# Antibody replacements against a DUF1292 protein

A glutamate on a helix of the DUF1292 domain-containing protein from Tumebacillus meets two heavy-chain loops of the starting antibody Fv. Strands and loops form much of the remaining site.

Target sequence: MRNEIGLMEENLDNLVGQQLHLEINDQGVFDYDIVKLFAVNNTRYLLAQRLSDEREGYLMKLDDLGDDWYTLRDIEDDAEWEAVRAASEYTGVLHR

Starting design: VH: QVQLQESGPGLVKPSQTLSLTCSFSGFSPSLGELIMGWIRQPSGKGLEWLAHILSSDVPIYNPSLKSRLTISKDTSKNQVSLKITSVTAADTAVYFCAHLDWITDTFDYWGQGTLVTVSS VL: DIQMTQSTSSLSASVGDRVTITCRASQSINNYLNWYQQKPGKAVKLLIYYTSKLKSGVPSRFSGSGSGTDYTLTISSLQQEDFATYFCQQYYDIPVTFGQGTKLEIK

All structures and outcomes here are computed predictions, and real binding may differ. Numbering is sequential along each chain. Antibody residues are marked heavy or light, and unmarked residues belong to the target.

## 1. What does light Y32E do?

It is predicted to destabilize the complex greatly, so the start remains the running best. In CDR-L1, light Y32 lies against target loop residue H95 and hydrogen-bonds to it. The mutant cannot be placed reliably, but a charged glutamate may be a poor substitute for the ring's packing surface.

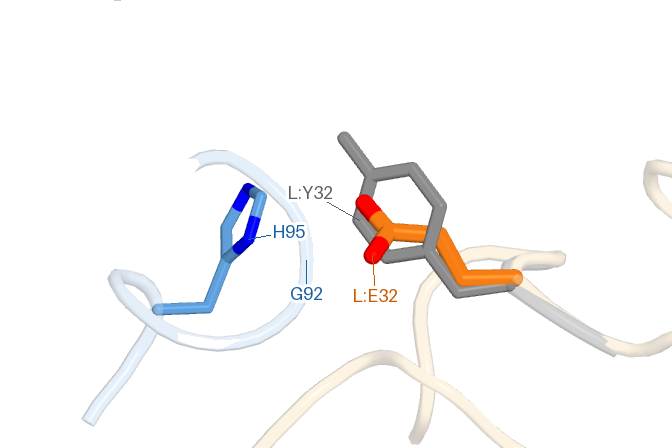
Light Y32E overlaid on the earlier pose, with the old side chain gray, the new one orange, and target G92 and H95 blue. Here and below, any dashes link polar atoms that lie close in one sampled model; a bond that most other predictions lack is treated as absent in the text.

## 2. How does heavy V58E fare?

This mutant ranks higher and becomes the running best. The CDR-H2 valine only grazes Y90, whereas glutamate forms a hydrogen bond with it, probably because the longer side chain brings an acceptor within reach. The gain comes despite the loss of the light Y32 hydrogen bond to H95 and the light D93 salt bridge to R96.

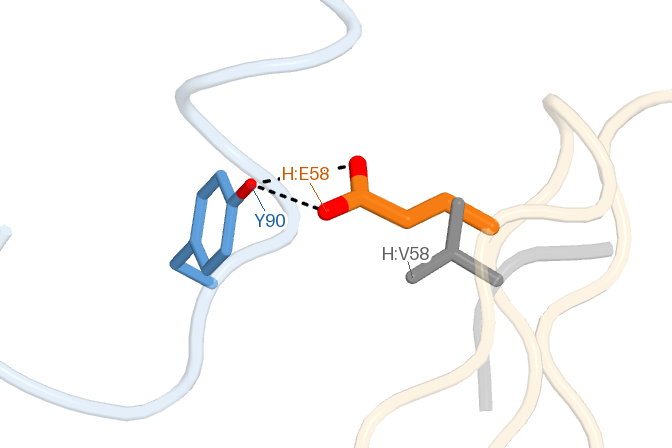
Heavy V58E beside target Y90.

## 3. What follows from light Y49E?

The modelled interaction is essentially unchanged, and the replacement is not kept. The framework tyrosine hydrogen-bonds to target strand residue Q49, which glutamate hardly reaches. Heavy W102 also loses contact with L59, suggesting that neither contact is essential.

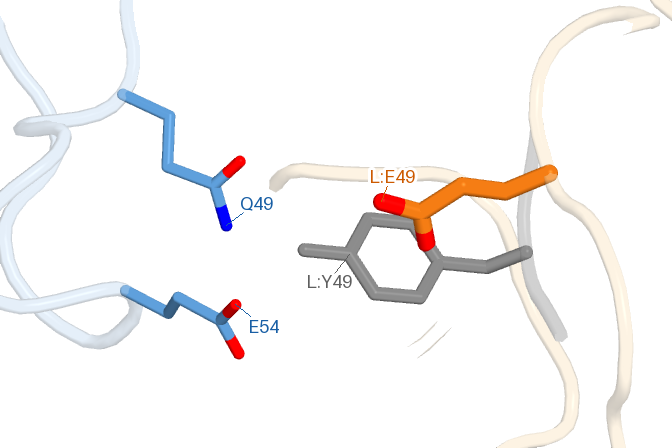
Light Y49E with target Q49 and E54.

## 4. What happens with heavy I35Y/light Y92Q?

The pair makes a far poorer predicted binder and is dropped. Heavy I35 in CDR-H1 rests against the helical glutamate, E89, while light Y92 in CDR-L3 meets H95 through packing and a backbone hydrogen bond. No dependable pose emerges for the mutant. Tyrosine might crowd E89, or glutamine might offer H95 too little surface, but the effects cannot be separated.

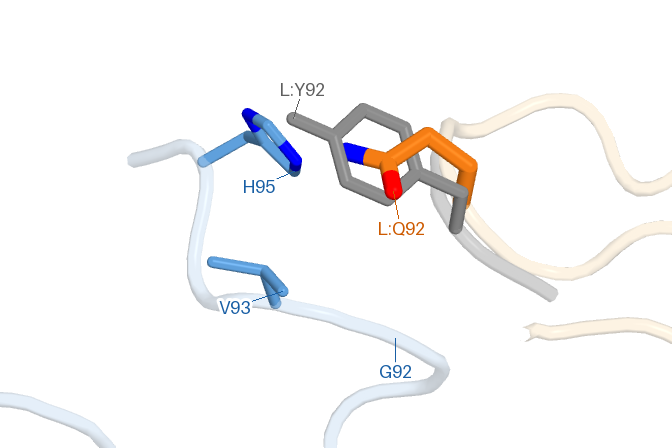
Light Y92Q overlaid on the earlier pose, near target G92, V93 and H95.

## 5. Where does heavy L54N rank?

It ranks far below the running best. Heavy L54 in CDR-H2 nestles against E89 and Y90, and with asparagine the arrangement becomes uncertain. The two side chains are fairly close in size, so the likely loss is leucine's nonpolar surface beside the target's aromatic ring.

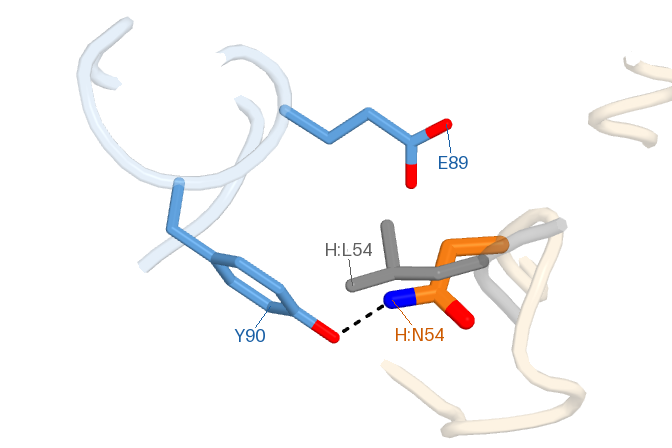
Heavy L54N beside target E89 and Y90.

## 6. How does heavy S55Y affect the complex?

The modelled interaction gets much weaker, and serine stays. This CDR-H2 residue holds E89 through both backbone and side-chain hydrogen bonds. The mutant's contacts are unresolved, but a bulky ring probably cannot put its hydroxyl where serine does.

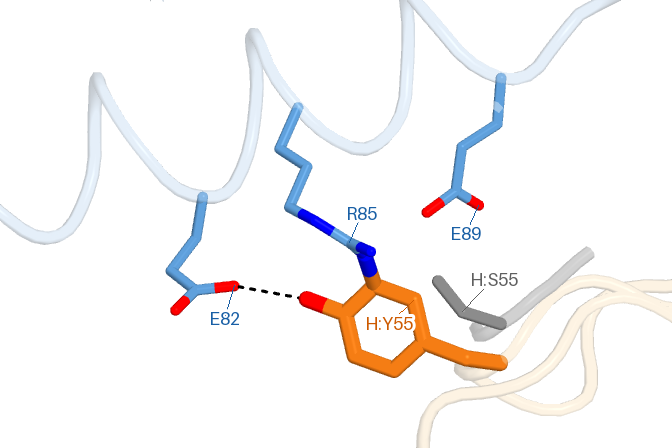
Heavy S55Y with target E82, R85 and E89.

## 7. What comes of light Y32L?

The mutant ranks about level with the running best and is not carried forward. In that design, light Y32 only brushes V16 and V35. Leucine settles against H95, while light Y92 loses its packing there. Set beside light Y32E, this suggests that the position accepts another hydrophobic side chain more readily than an acid.

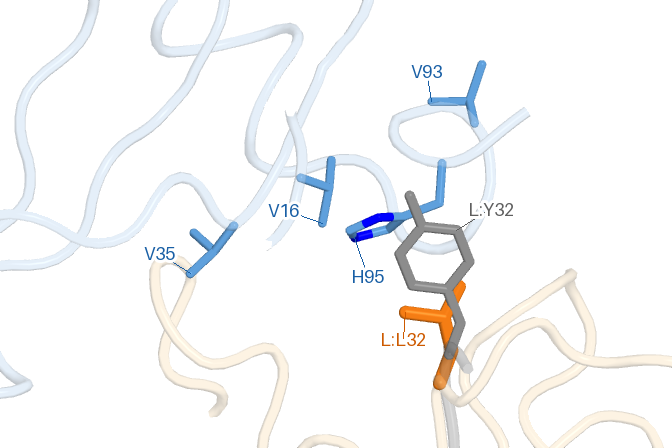
Light Y32L among target V16, V35, V93 and H95.

## 8. How does heavy I103V/light Y32E compare?

Together they are predicted to destabilize the complex severely, and neither is kept. Heavy I103 in CDR-H3 lies across Q49, R55, E56 and G57, while light Y32 skims V16 and V35. The mutant has no trustworthy pose. Valine may shorten the loop's reach, but light Y32E was already damaging alone and could account for the whole drop.

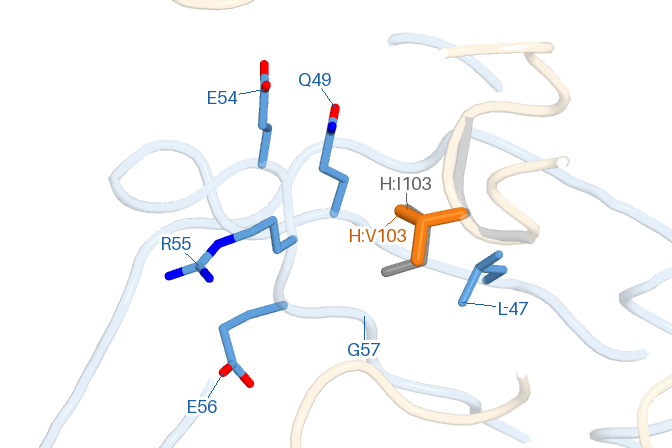
Heavy I103V overlaid on the earlier pose, with target L47, Q49 and E54 through G57.

## 9. What is the effect of heavy W102D?

The result is a much poorer predicted binder, so tryptophan stays. From CDR-H3, heavy W102 packs against L47, L59 and the helix residues R85 and S88, and makes a backbone hydrogen bond to K36. Aspartate leaves the docking uncertain, plausibly because a small charged group cannot cover this broad, partly hydrophobic patch.

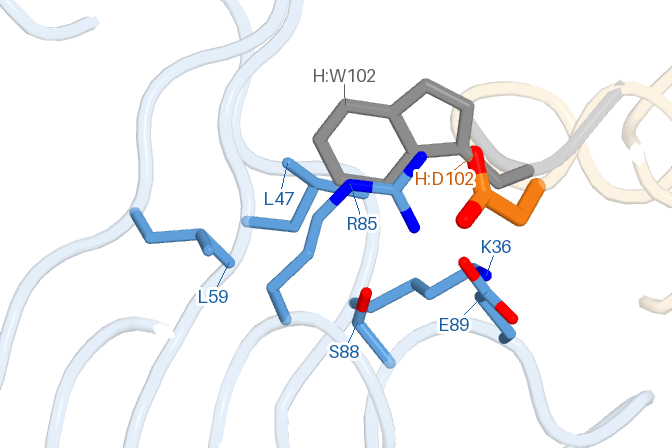
Heavy W102D overlaid on the earlier pose, among target K36, L47, L59, R85 and S88.

## 10. What does heavy W102Q do?

It also ranks far lower, with no reliable placement on the target. Glutamine is neutral and longer than aspartate, so negative charge alone is an unlikely explanation. Both replacements remove the large ring that spans from L47 to the helix.

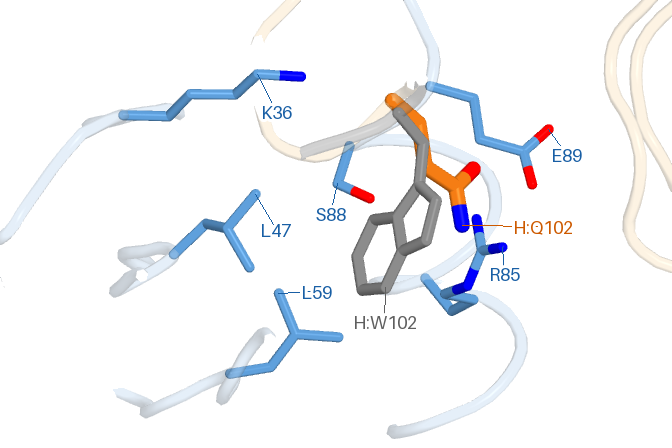
Heavy W102Q overlaid on the earlier pose, among target K36, L47, L59, R85 and S88.

## 11. How does light Y91L fare?

Predicted binding stays about the same, and the running best stands. Light Y91 in CDR-L3 shares a backbone-to-backbone hydrogen bond with G92. Leucine instead leans on target T91, and heavy W102 gains contact with E89, so the changes may offset one another.

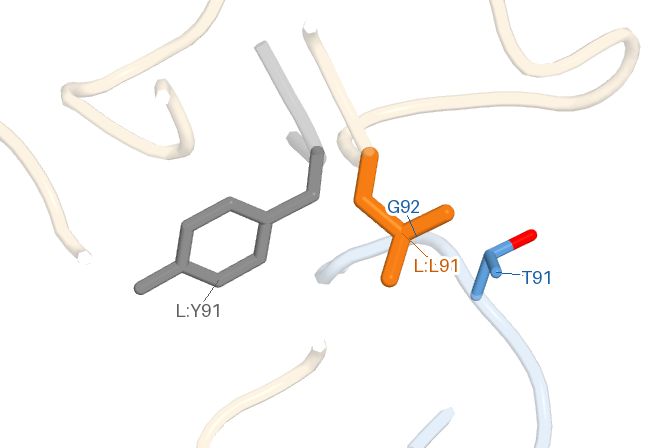
Light Y91L beside target T91 and G92.

## 12. What follows from heavy L31T/light V96L?

The modelled interaction gets stronger, and both replacements join the running best. Heavy position 31 in CDR-H1 has no consistent target contact before or after. In CDR-L3, light V96 sits against T91, which leucine only grazes. Elsewhere, heavy D105 gains packing against T91 and light Y92 loses it against H95. These contacts do not clearly explain the gain, and neither replacement can be credited alone.

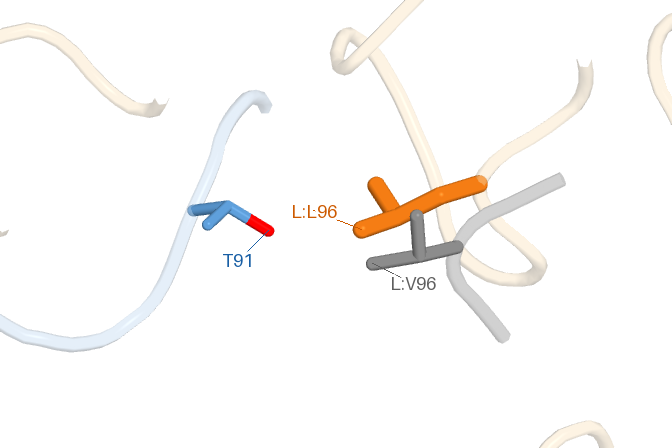
Light V96L beside target T91.

## 13. What happens with heavy D101F?

It is predicted to stabilize the complex and is carried forward. The CDR-H3 aspartate has no steady partner on the target, whereas phenylalanine lies against loop residues E54 and R55. Charged side chains have nonpolar stems, which may give the ring a useful surface. Light Y32 also gains contact with L94, while light K55 loses packing against E54 but keeps its salt bridge.

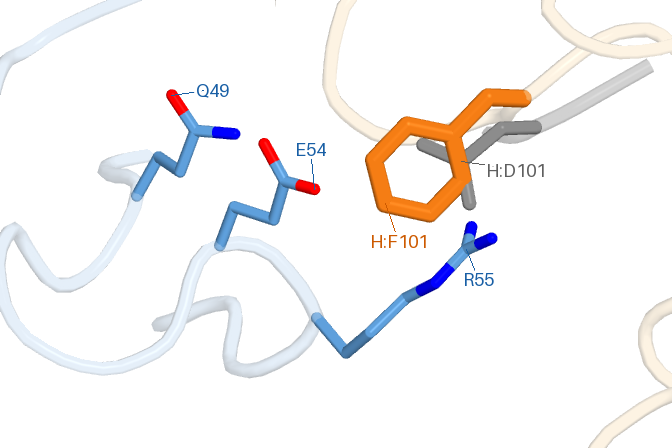
Heavy D101F with target Q49, E54 and R55.

## 14. Where does heavy L54D rank?

This mutant ranks far lower and is set aside. Leucine's packing against E89 and Y90 gives way to an uncertain pose. Aspartate might repel E89, but neutral asparagine also fares badly, so lost hydrophobic contact is the simpler inference.

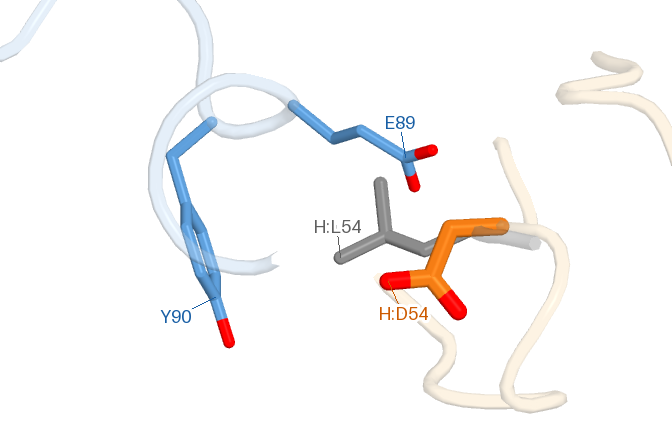
Heavy L54D overlaid on the earlier pose, beside target E89 and Y90.

## 15. How does heavy E33W/heavy W102K compare?

It is a far poorer predicted binder, and the running best is unchanged. Heavy E33 in CDR-H1 forms a salt bridge with R85, while heavy W102 contacts K36, L47, R85 and S88. The mutant cannot be positioned with confidence. Earlier replacements suggest that losing heavy W102 could suffice, leaving the effect of heavy E33W unknown.

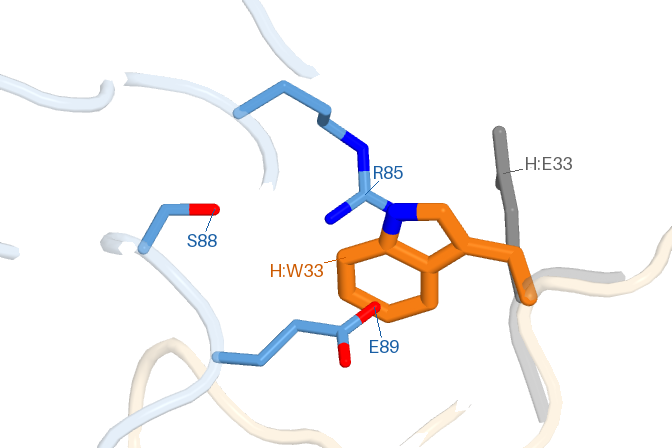
Heavy E33W overlaid on the earlier pose, near target R85, S88 and E89.

## The overall best design

The top-ranked design carries heavy L31T/V58E/D101F and light V96L. It ranks far above the start, and its interface is predicted with moderate confidence.

Final sequence: VH: QVQLQESGPGLVKPSQTLSLTCSFSGFSPSTGELIMGWIRQPSGKGLEWLAHILSSDEPIYNPSLKSRLTISKDTSKNQVSLKITSVTAADTAVYFCAHLFWITDTFDYWGQGTLVTVSS VL: DIQMTQSTSSLSASVGDRVTITCRASQSINNYLNWYQQKPGKAVKLLIYYTSKLKSGVPSRFSGSGSGTDYTLTISSLQQEDFATYFCQQYYDIPLTFGQGTKLEIK

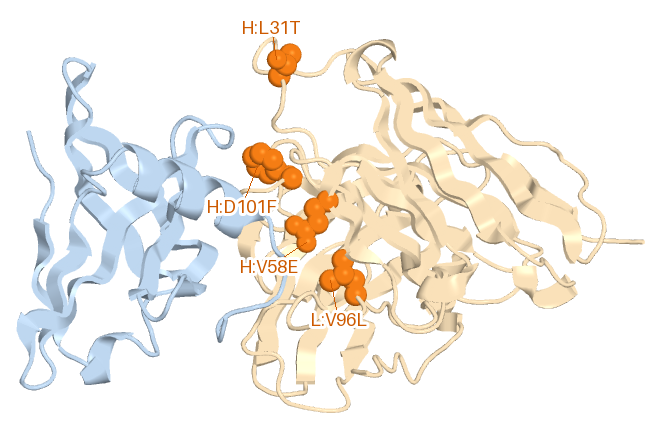
The final complex, with the target pale blue, the binder pale orange and side chains that differ from the start as orange spheres.

## What this target wants from a binder

The predictions favor a large aromatic at heavy 102 between L47 and the helix, a hydrophobic side chain at heavy 54 against E89 and Y90, and a small hydrogen-bonding residue at heavy 55 for E89. They also favor glutamate at heavy 58 to reach Y90 and phenylalanine at heavy 101 against E54 and R55. Heavy T31 and light L96 are supported only as a pair.

Modelled salt bridges surround this core, joining heavy E33, heavy D105 and heavy D108 to target R85, K36 and R55, and light K53 and light K55 to target D33 and E54. None is tested alone.

Light Y32L, light Y49E and light Y91L appear tolerated. The predictions argue against smaller polar residues at heavy 102, polar or acidic ones at heavy 54, a bulky ring at heavy 55 and glutamate at light 32.